The target is an ATP-dependent zinc protease from Gammaproteobacteria.

Target sequence: MTDNKEKNVVGWREWLTLPSLGIDAIKAKIDTGARSSAIHAYSIETELIEGQEFAIFQVHPMQDDLSNSITCRAPIVDRRIVRDSGGHEEERLFISTTVEFMGKHWEAEFSLTNRENMAFRMLLGRTSLVGGGLIVDPARSFTQGEELAAKKPTASKESQL

Starting minibinder sequence: HVLTSAEIARRLSNDPRFEGVLRRFRDARRRVRRGGGSADDRAELDAFAQALLTVDLTVEQLRLLDRYMAQ

The predicted pose of the binder on its target:
Amino acid sequence: MTDNKEKNVVGWREWLTLPSLGIDAIKAKIDTGARSSAIHAYSIETELIEGQEFAIFQVHPMQDDLSNSITCRAPIVDRRIVRDSGGHEEERLFISTTVEFMGKHWEAEFSLTNRENMAFRMLLGRTSLVGGGLIVDPARSFTQGEELAAKKPTASKESQL
Amino acid sequence: HVLTSAEIARRLSNDPRFEGVLRRFRDARRRVRRGGGSADDRAELDAFAQALLTVDLTVEQLRLLDRYMAQ
């Protein structure tokens, strides 16, 4: 029982891998206040290939490195109109992609939305936690170490010069 | 006296008392780590941890949080 706790336990923030998007490391916040997960995306376009709709979007996985943009492509699995905190309705695209953490791989759904001013590019909501069989210990952070975030902000080193 | 997780979440969510709640958390955490923490300190640490699961932080807020967590 307790021996499996470390394999299923995440902190309130973690570095995750999104292999199908080509993202080796992205900082995610665990958000138990949200049912669904989200990824910050910009320059979102859609493409229809053989009856399957795909979202093409860009991500900066490192907040401090805007020169490192990754173009991502994923199947669209839903479109829903959601109401933001200001009362405005917004249609959001939902993609499906593989999440990898601690050797686990599972499919999760993510809305694509603009989170430009927010600290986390990715929120992992309750459905994704259930899908991965994950338990949250909110007193922990980055339980797999800082290894996946080996790149440091280039701007911080340049400013020291 | 002891802040609830809802009160902490409110202060973490763009409240002018944001940095004040970080100082409370840092000081309580230090006392617990040294083995001198009260029951109130432990309750506030738990409430803070719960609040973090429900708030969305700006870049600036996370930078401040990380600074206080490193102290």

All structures and binding outcomes here are computed predictions, not measurements.

## S38T and L62E

Problem: Binder S38 has no steady contact, while L62 rests against target A119 and F120. Is the S38T/L62E mutant predicted to strengthen or weaken binding?

Solution: It is predicted to strengthen binding greatly, and becomes the incumbent, the design to beat. T38 stays free. E62 keeps A119 and forms salt bridges with target R13 and K27, while binder L53 gains target I30 and binder L57 picks up F120. Charge pairing probably drives the gain, though neither mutation is tested alone.

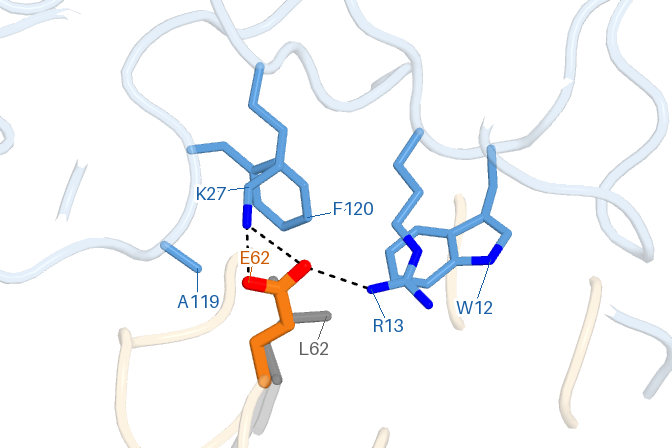
L62E near target R13, K27, A119 and F120, with the old side chain gray, the new one orange and target residues blue. The close-ups each come from a single predicted structure, whose polar contacts are dashed; the text follows the consensus of the predictions, so the two can differ.

## F25M and D66Q

Problem: Binder F25 touches target L161, and D66 pairs with target R13. Does F25M/D66Q damage the interface?

Solution: Yes, predicted binding suffers badly. M25 has no steady contact and Q66 only grazes R13, so lost packing and a lost salt bridge may both matter.

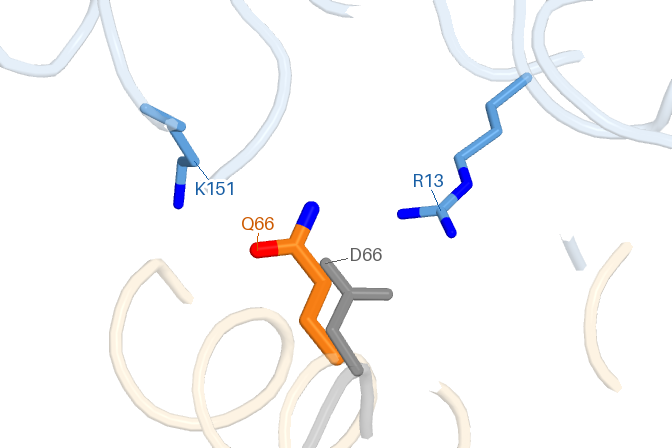
D66Q beside target R13 and K151.

## V55E and E62V

Problem: Binder V55's backbone hydrogen-bonds to target K29, and E62 bridges target R13 and K27. Should V55E/E62V bind worse than the incumbent?

Solution: Yes, far worse by prediction. The mutant cannot be placed reliably, but valine's inability to form salt bridges is a plausible cause.

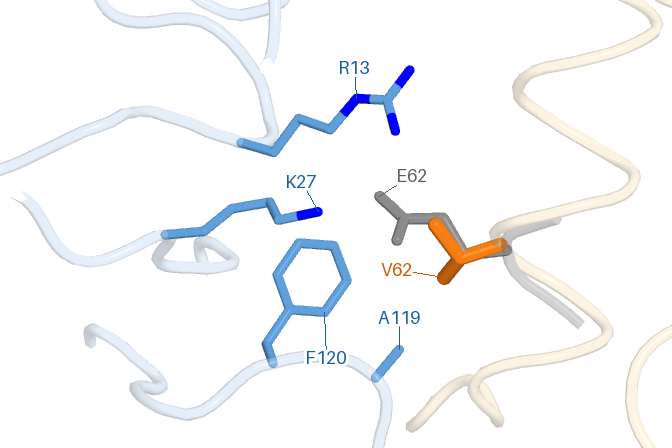
E62V among target R13, K27, A119 and F120.

## L57F and T58I

Problem: In the binder's loop, L57 contacts target W12 and F120, and T58 lies against target M118. Does L57F/T58I strengthen, weaken or preserve binding?

Solution: It weakens binding sharply, by this prediction. No dependable binding arrangement emerges, so contacts cannot tell us which mutation is responsible.

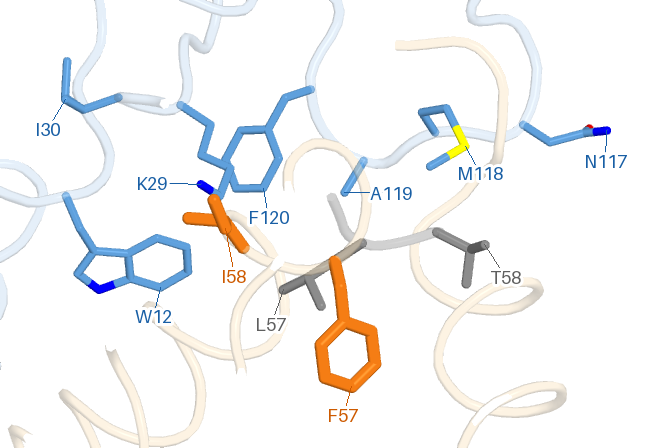
L57F and T58I overlaid on the earlier pose, near target W12, M118 and F120.

## R11Q and T58I

Problem: Binder R11 has no steady contact, while T58 touches target M118. What happens to affinity with R11Q/T58I?

Solution: Predicted affinity falls steeply, and placement is again uncertain. Suspicion falls on the shared T58I: the loop may need threonine's smaller, polar side chain.

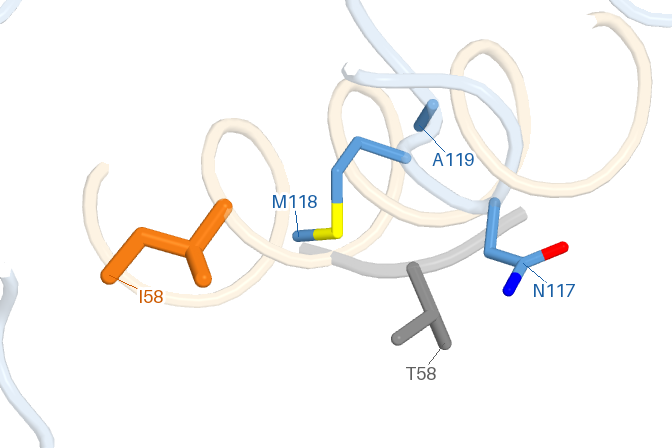
T58I overlaid on the earlier pose, near target N117, M118 and A119.

## L53M and V55A

Problem: Binder L53, in helix 3, nestles among target W12, I30, T32, V136 and P138. V55's backbone bonds to target K29. Does L53M/V55A lose affinity?

Solution: Yes, the predicted loss is large. The backbone bonds survive, but M53 misses I30 and binder L57 loses target F120. Methionine may fit less snugly, or alanine may loosen the loop.

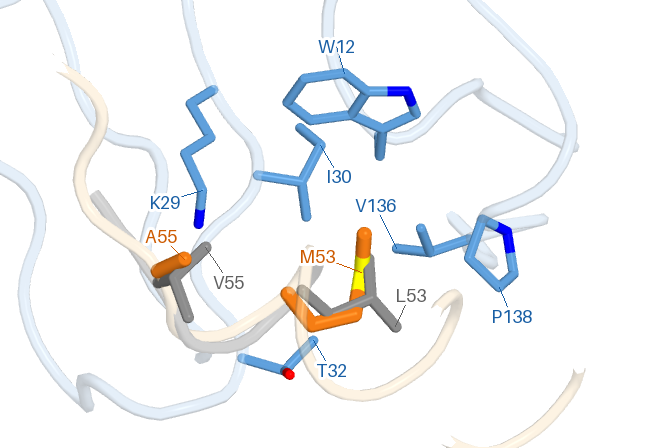
L53M and V55A with target W12, K29, I30 and T32.

## R29H and D56K

Problem: Binder R29 touches target L161, while D56 pairs with target R115 and contacts M118 and L123. Is R29H/D56K predicted to strengthen or weaken binding?

Solution: It is predicted to weaken binding greatly. H29 merely brushes target A139, and K56 keeps only M118. Binder L53 and L57 lose target P138 and F120, respectively. Reversing the charge beside R115 is a likely contributor.

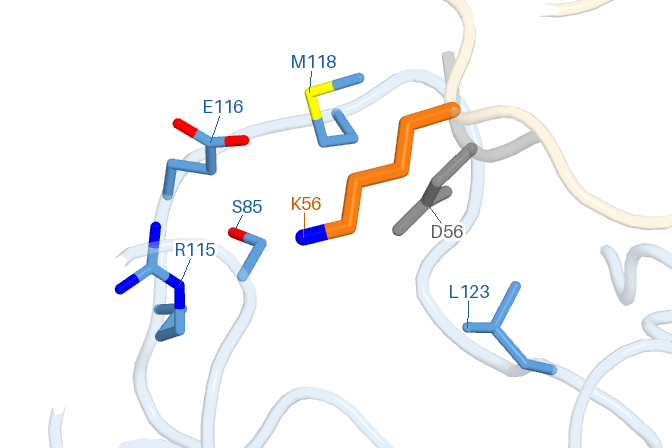
D56K near target R115, M118 and L123.

## L52G and V59K

Problem: Binder L52 leans on target W12, and V59 shares a backbone hydrogen bond with target N117. Does L52G/V59K damage the interface?

Solution: Yes, modelled binding suffers severely, leaving no trustworthy pose. Glycine offers W12 no side chain and may destabilize helix 3, but lysine could also contribute.

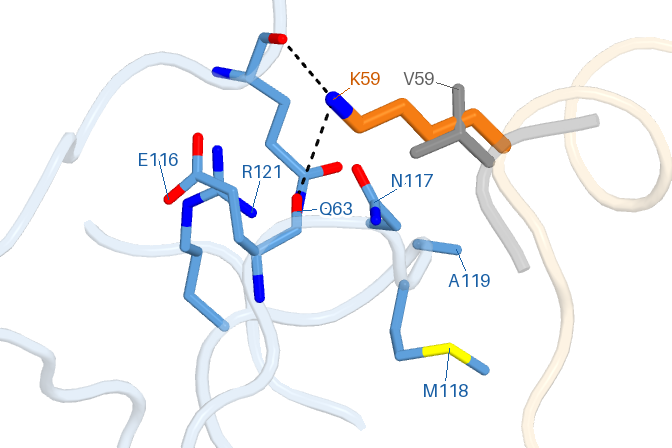
V59K near target Q63, N117 and R121.

## L53P and D56N

Problem: Binder L53 sits among target W12, V136 and P138 and bonds to target T32's backbone. D56 pairs with target R115. Should L53P/D56N bind worse than the incumbent?

Solution: Yes, it is expected to bind far worse. P53 retains only a backbone bond to target K29, N56 just skims target N117 and M118, and binder L57 and E62 lose some packing. Proline lacks a backbone NH and asparagine lacks charge; both probably hurt.

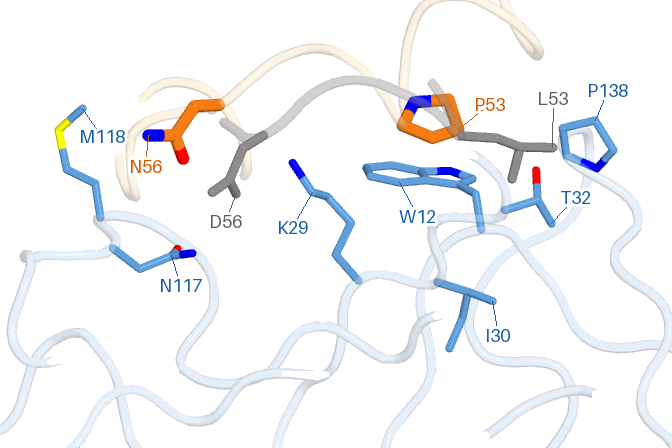
L53P and D56N with target K29, T32, N117 and M118.

## A49Y and L57F

Problem: Binder A49 touches target P138, and L57 contacts target W12 and F120. Does A49Y/L57F strengthen, weaken or preserve binding?

Solution: It strengthens predicted binding, and both mutations join the incumbent. Y49 adds target A139 and F57 adds target K29, although binder L53 loses target I30. The rings plausibly cover more surface. Since L57F is tolerated here, its earlier setback points further toward T58I.

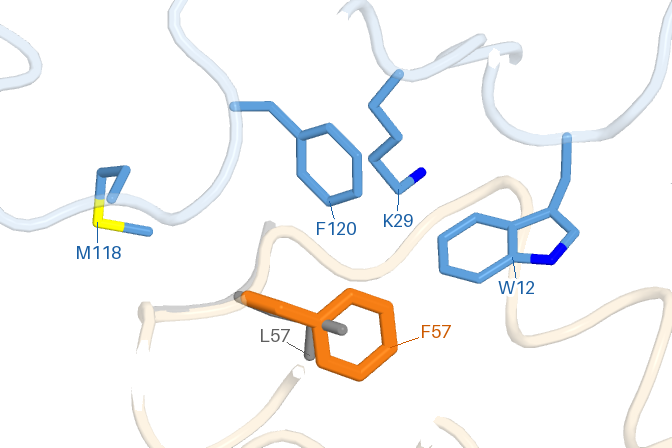
L57F among target W12, K29, M118 and F120.

## V59I and Q71S

Problem: Binder V59 now rests on target Q63, while the terminal Q71 has no steady contact. What happens to affinity with V59I/Q71S?

Solution: Predicted affinity holds about steady, so the incumbent stays. I59 keeps Q63 and adds packing and a backbone bond with target N117; S71 remains free. Extra contacts need not bring a gain.

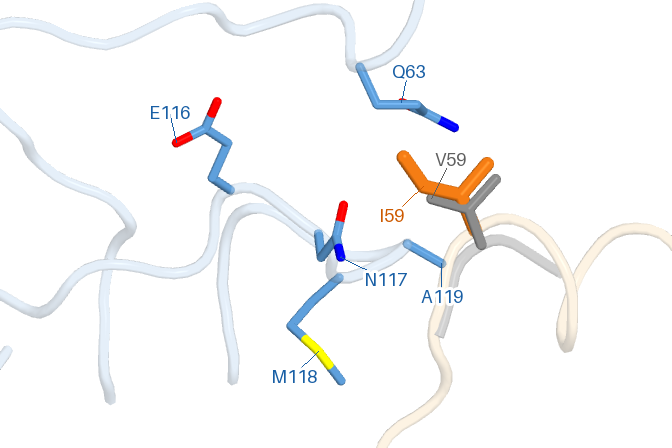
V59I beside target Q63 and N117.

## L53Y and V59N

Problem: Binder L53 contacts target W12, T32, V136 and P138, and V59 touches target Q63. Does L53Y/V59N lose affinity?

Solution: Yes, much predicted affinity is lost. N59 keeps Q63, but Y53 gives up W12 and the backbone bond to T32, and binder T58 leaves target M118. Tyrosine may be too bulky to sit as leucine does.

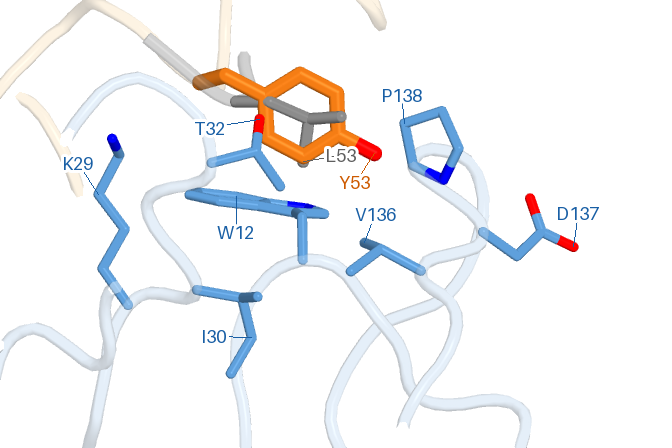
L53Y among target W12, T32, V136 and P138.

## T58I and D66F

Problem: Binder T58 touches target M118, and D66 pairs with target R13. Is T58I/D66F predicted to strengthen or weaken binding?

Solution: It is predicted to weaken binding greatly, with no reliable docking. Phenylalanine cannot replace the salt bridge, and T58I is already suspect, so either could be responsible.

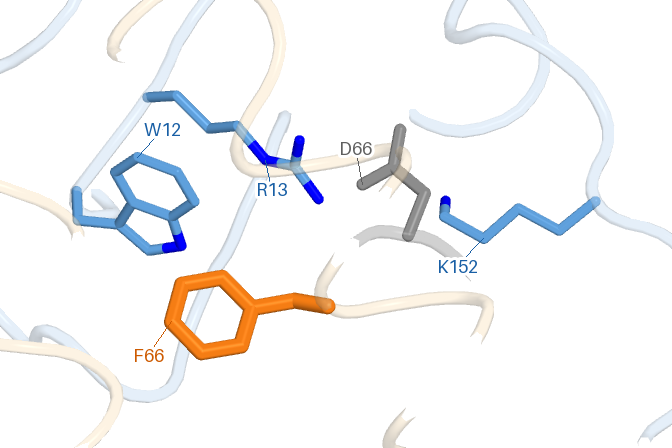
D66F overlaid on the earlier pose, near target W12, R13 and K152.

## Q50E and L52Y

Problem: Binder Q50 grazes target P138, while L52 contacts target W12 and bonds through its backbone to target K29. Does Q50E/L52Y damage the interface?

Solution: Yes, predicted binding suffers. E50 has no steady contact, yet Y52 keeps both interactions and adds a hydrogen bond to P138's backbone, and binder T54 gains target G33. These contacts do not explain the decline.

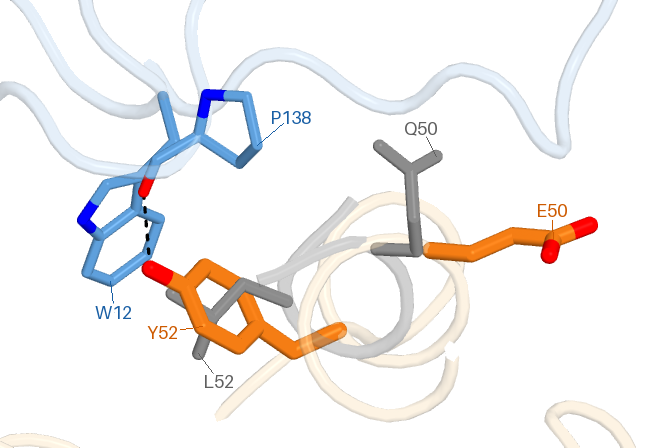
L52Y and Q50E beside target W12 and P138.

## E62K and D66W

Problem: On binder helix 4, E62 bridges target R13 and K27, and D66 also engages R13. Should E62K/D66W bind worse than the incumbent?

Solution: Yes, far worse in the prediction, and its position is unresolved. Removing both acids and bringing lysine to a positive patch probably turns attraction into repulsion.

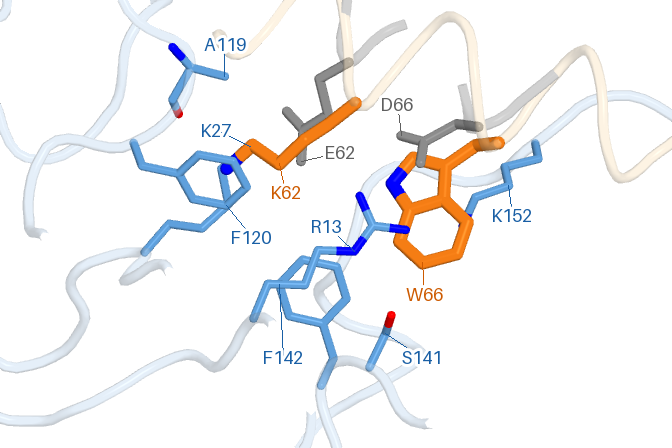
E62K and D66W overlaid on the earlier pose, near target R13, K27 and F120.

## L53D and D66E

Problem: Binder L53 sits against target W12, T32, V136 and P138, and D66 pairs with target R13. Does L53D/D66E strengthen, weaken or preserve binding?

Solution: It weakens computed binding greatly. E66 keeps the salt bridge, though binder E62 loses target F120. D53 hydrogen-bonds to target T32 and G33 but abandons the hydrophobic packing and approaches the like-charged target D31, making it the likelier cause.

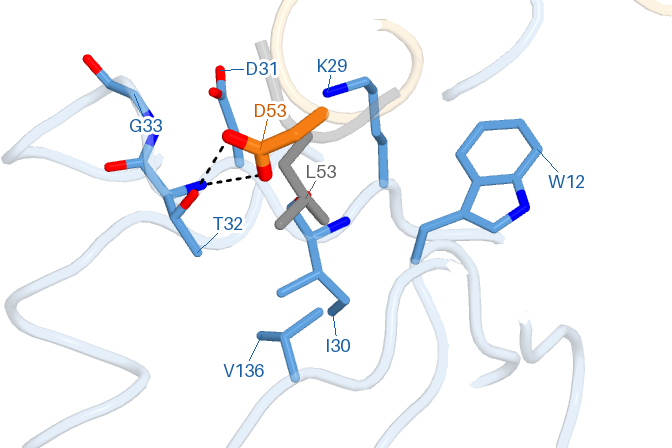
L53D near target W12, D31, T32 and G33.

## D56M and L65T

Problem: Binder D56 pairs with target R115, and L65 lies against target W12. What happens to affinity with D56M/L65T?

Solution: Predicted affinity drops sharply, and no convincing complex emerges. Methionine removes the charge and threonine offers less nonpolar surface, so both may cost something.

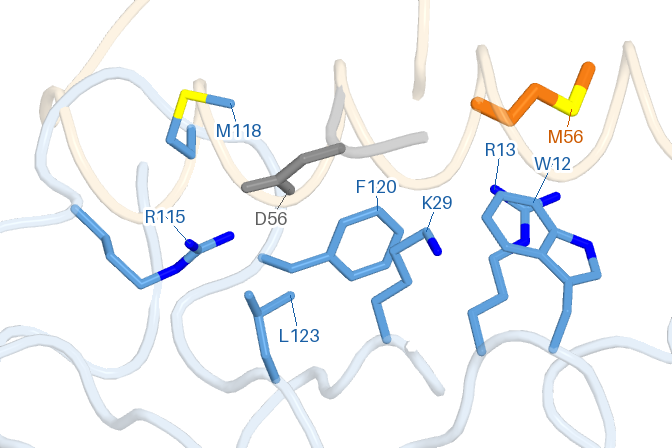
D56M overlaid on the earlier pose, near target R115, M118 and L123.

## R26W and Y49V

Problem: Binder R26 has no steady contact, while Y49 covers target P138 and A139. Does R26W/Y49V lose affinity?

Solution: Yes, the predicted loss is large. W26 stays off the target, and V49 keeps P138 but trades A139 for target L161. Tyrosine may suit this surface better, though W26 could also disturb the binder's fold.

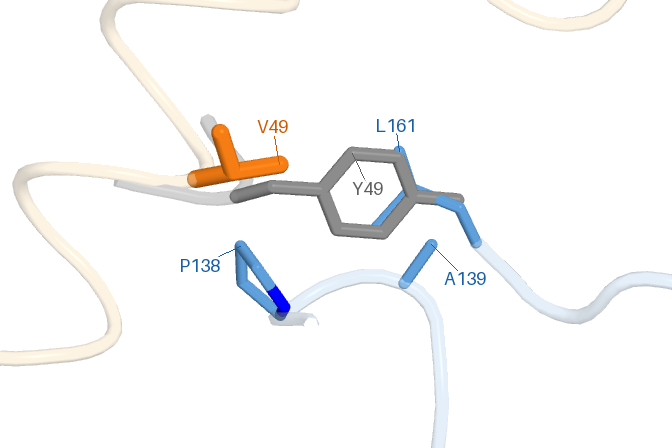
Y49V beside target P138, A139 and L161.

## R26G and D56Y

Problem: Binder R26 makes no lasting contact, whereas D56 engages target R115, M118 and L123. Is R26G/D56Y predicted to strengthen or weaken binding?

Solution: It is predicted to weaken binding greatly, and the mutant cannot be positioned with confidence. Losing the acid is a likely reason, as with the other D56 mutations, though glycine may also destabilize helix 2.

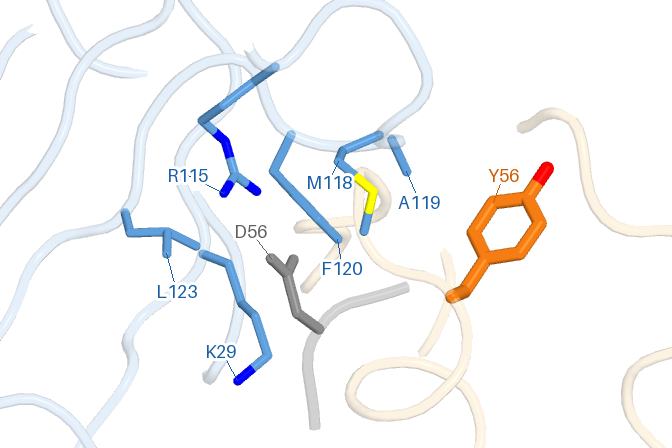
D56Y overlaid on the earlier pose, near target R115, M118 and L123.

## What this target wants

The best design is the A49Y/L57F mutant, which also carries S38T and L62E. It is predicted to bind far better than the start, with a confidently modelled interface.

Final sequence: HVLTSAEIARRLSNDPRFEGVLRRFRDARRRVRRGGGTADDRAELDAFYQALLTVDFTVEQERLLDRYMAQ

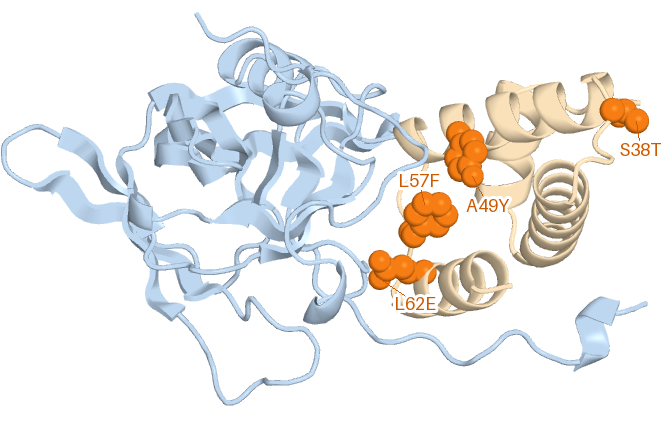
The final complex, with the target pale blue, the binder pale orange and side chains changed from the start as orange spheres.

Because mutations come in pairs, each position's preference is an inference. The predictions favor acids facing the target's positive charges: binder D56 at target R115, E62 at target R13 and K27, and D66 at R13.

They also favor nonpolar packing around target W12 from binder L52, L53, F57 and L65. Leucine fares best at binder position 53, and tyrosine at 49 appears to suit target P138 and A139. The favored design keeps backbone hydrogen bonds to target K29, T32 and A119, and binder T58 against target M118. Binder position 59 accepts valine or isoleucine.

The predictions argue against removing or reversing the three acidic charges, putting isoleucine at 58, replacing L52 with glycine or tyrosine, or replacing L53 with methionine, proline, tyrosine or aspartate.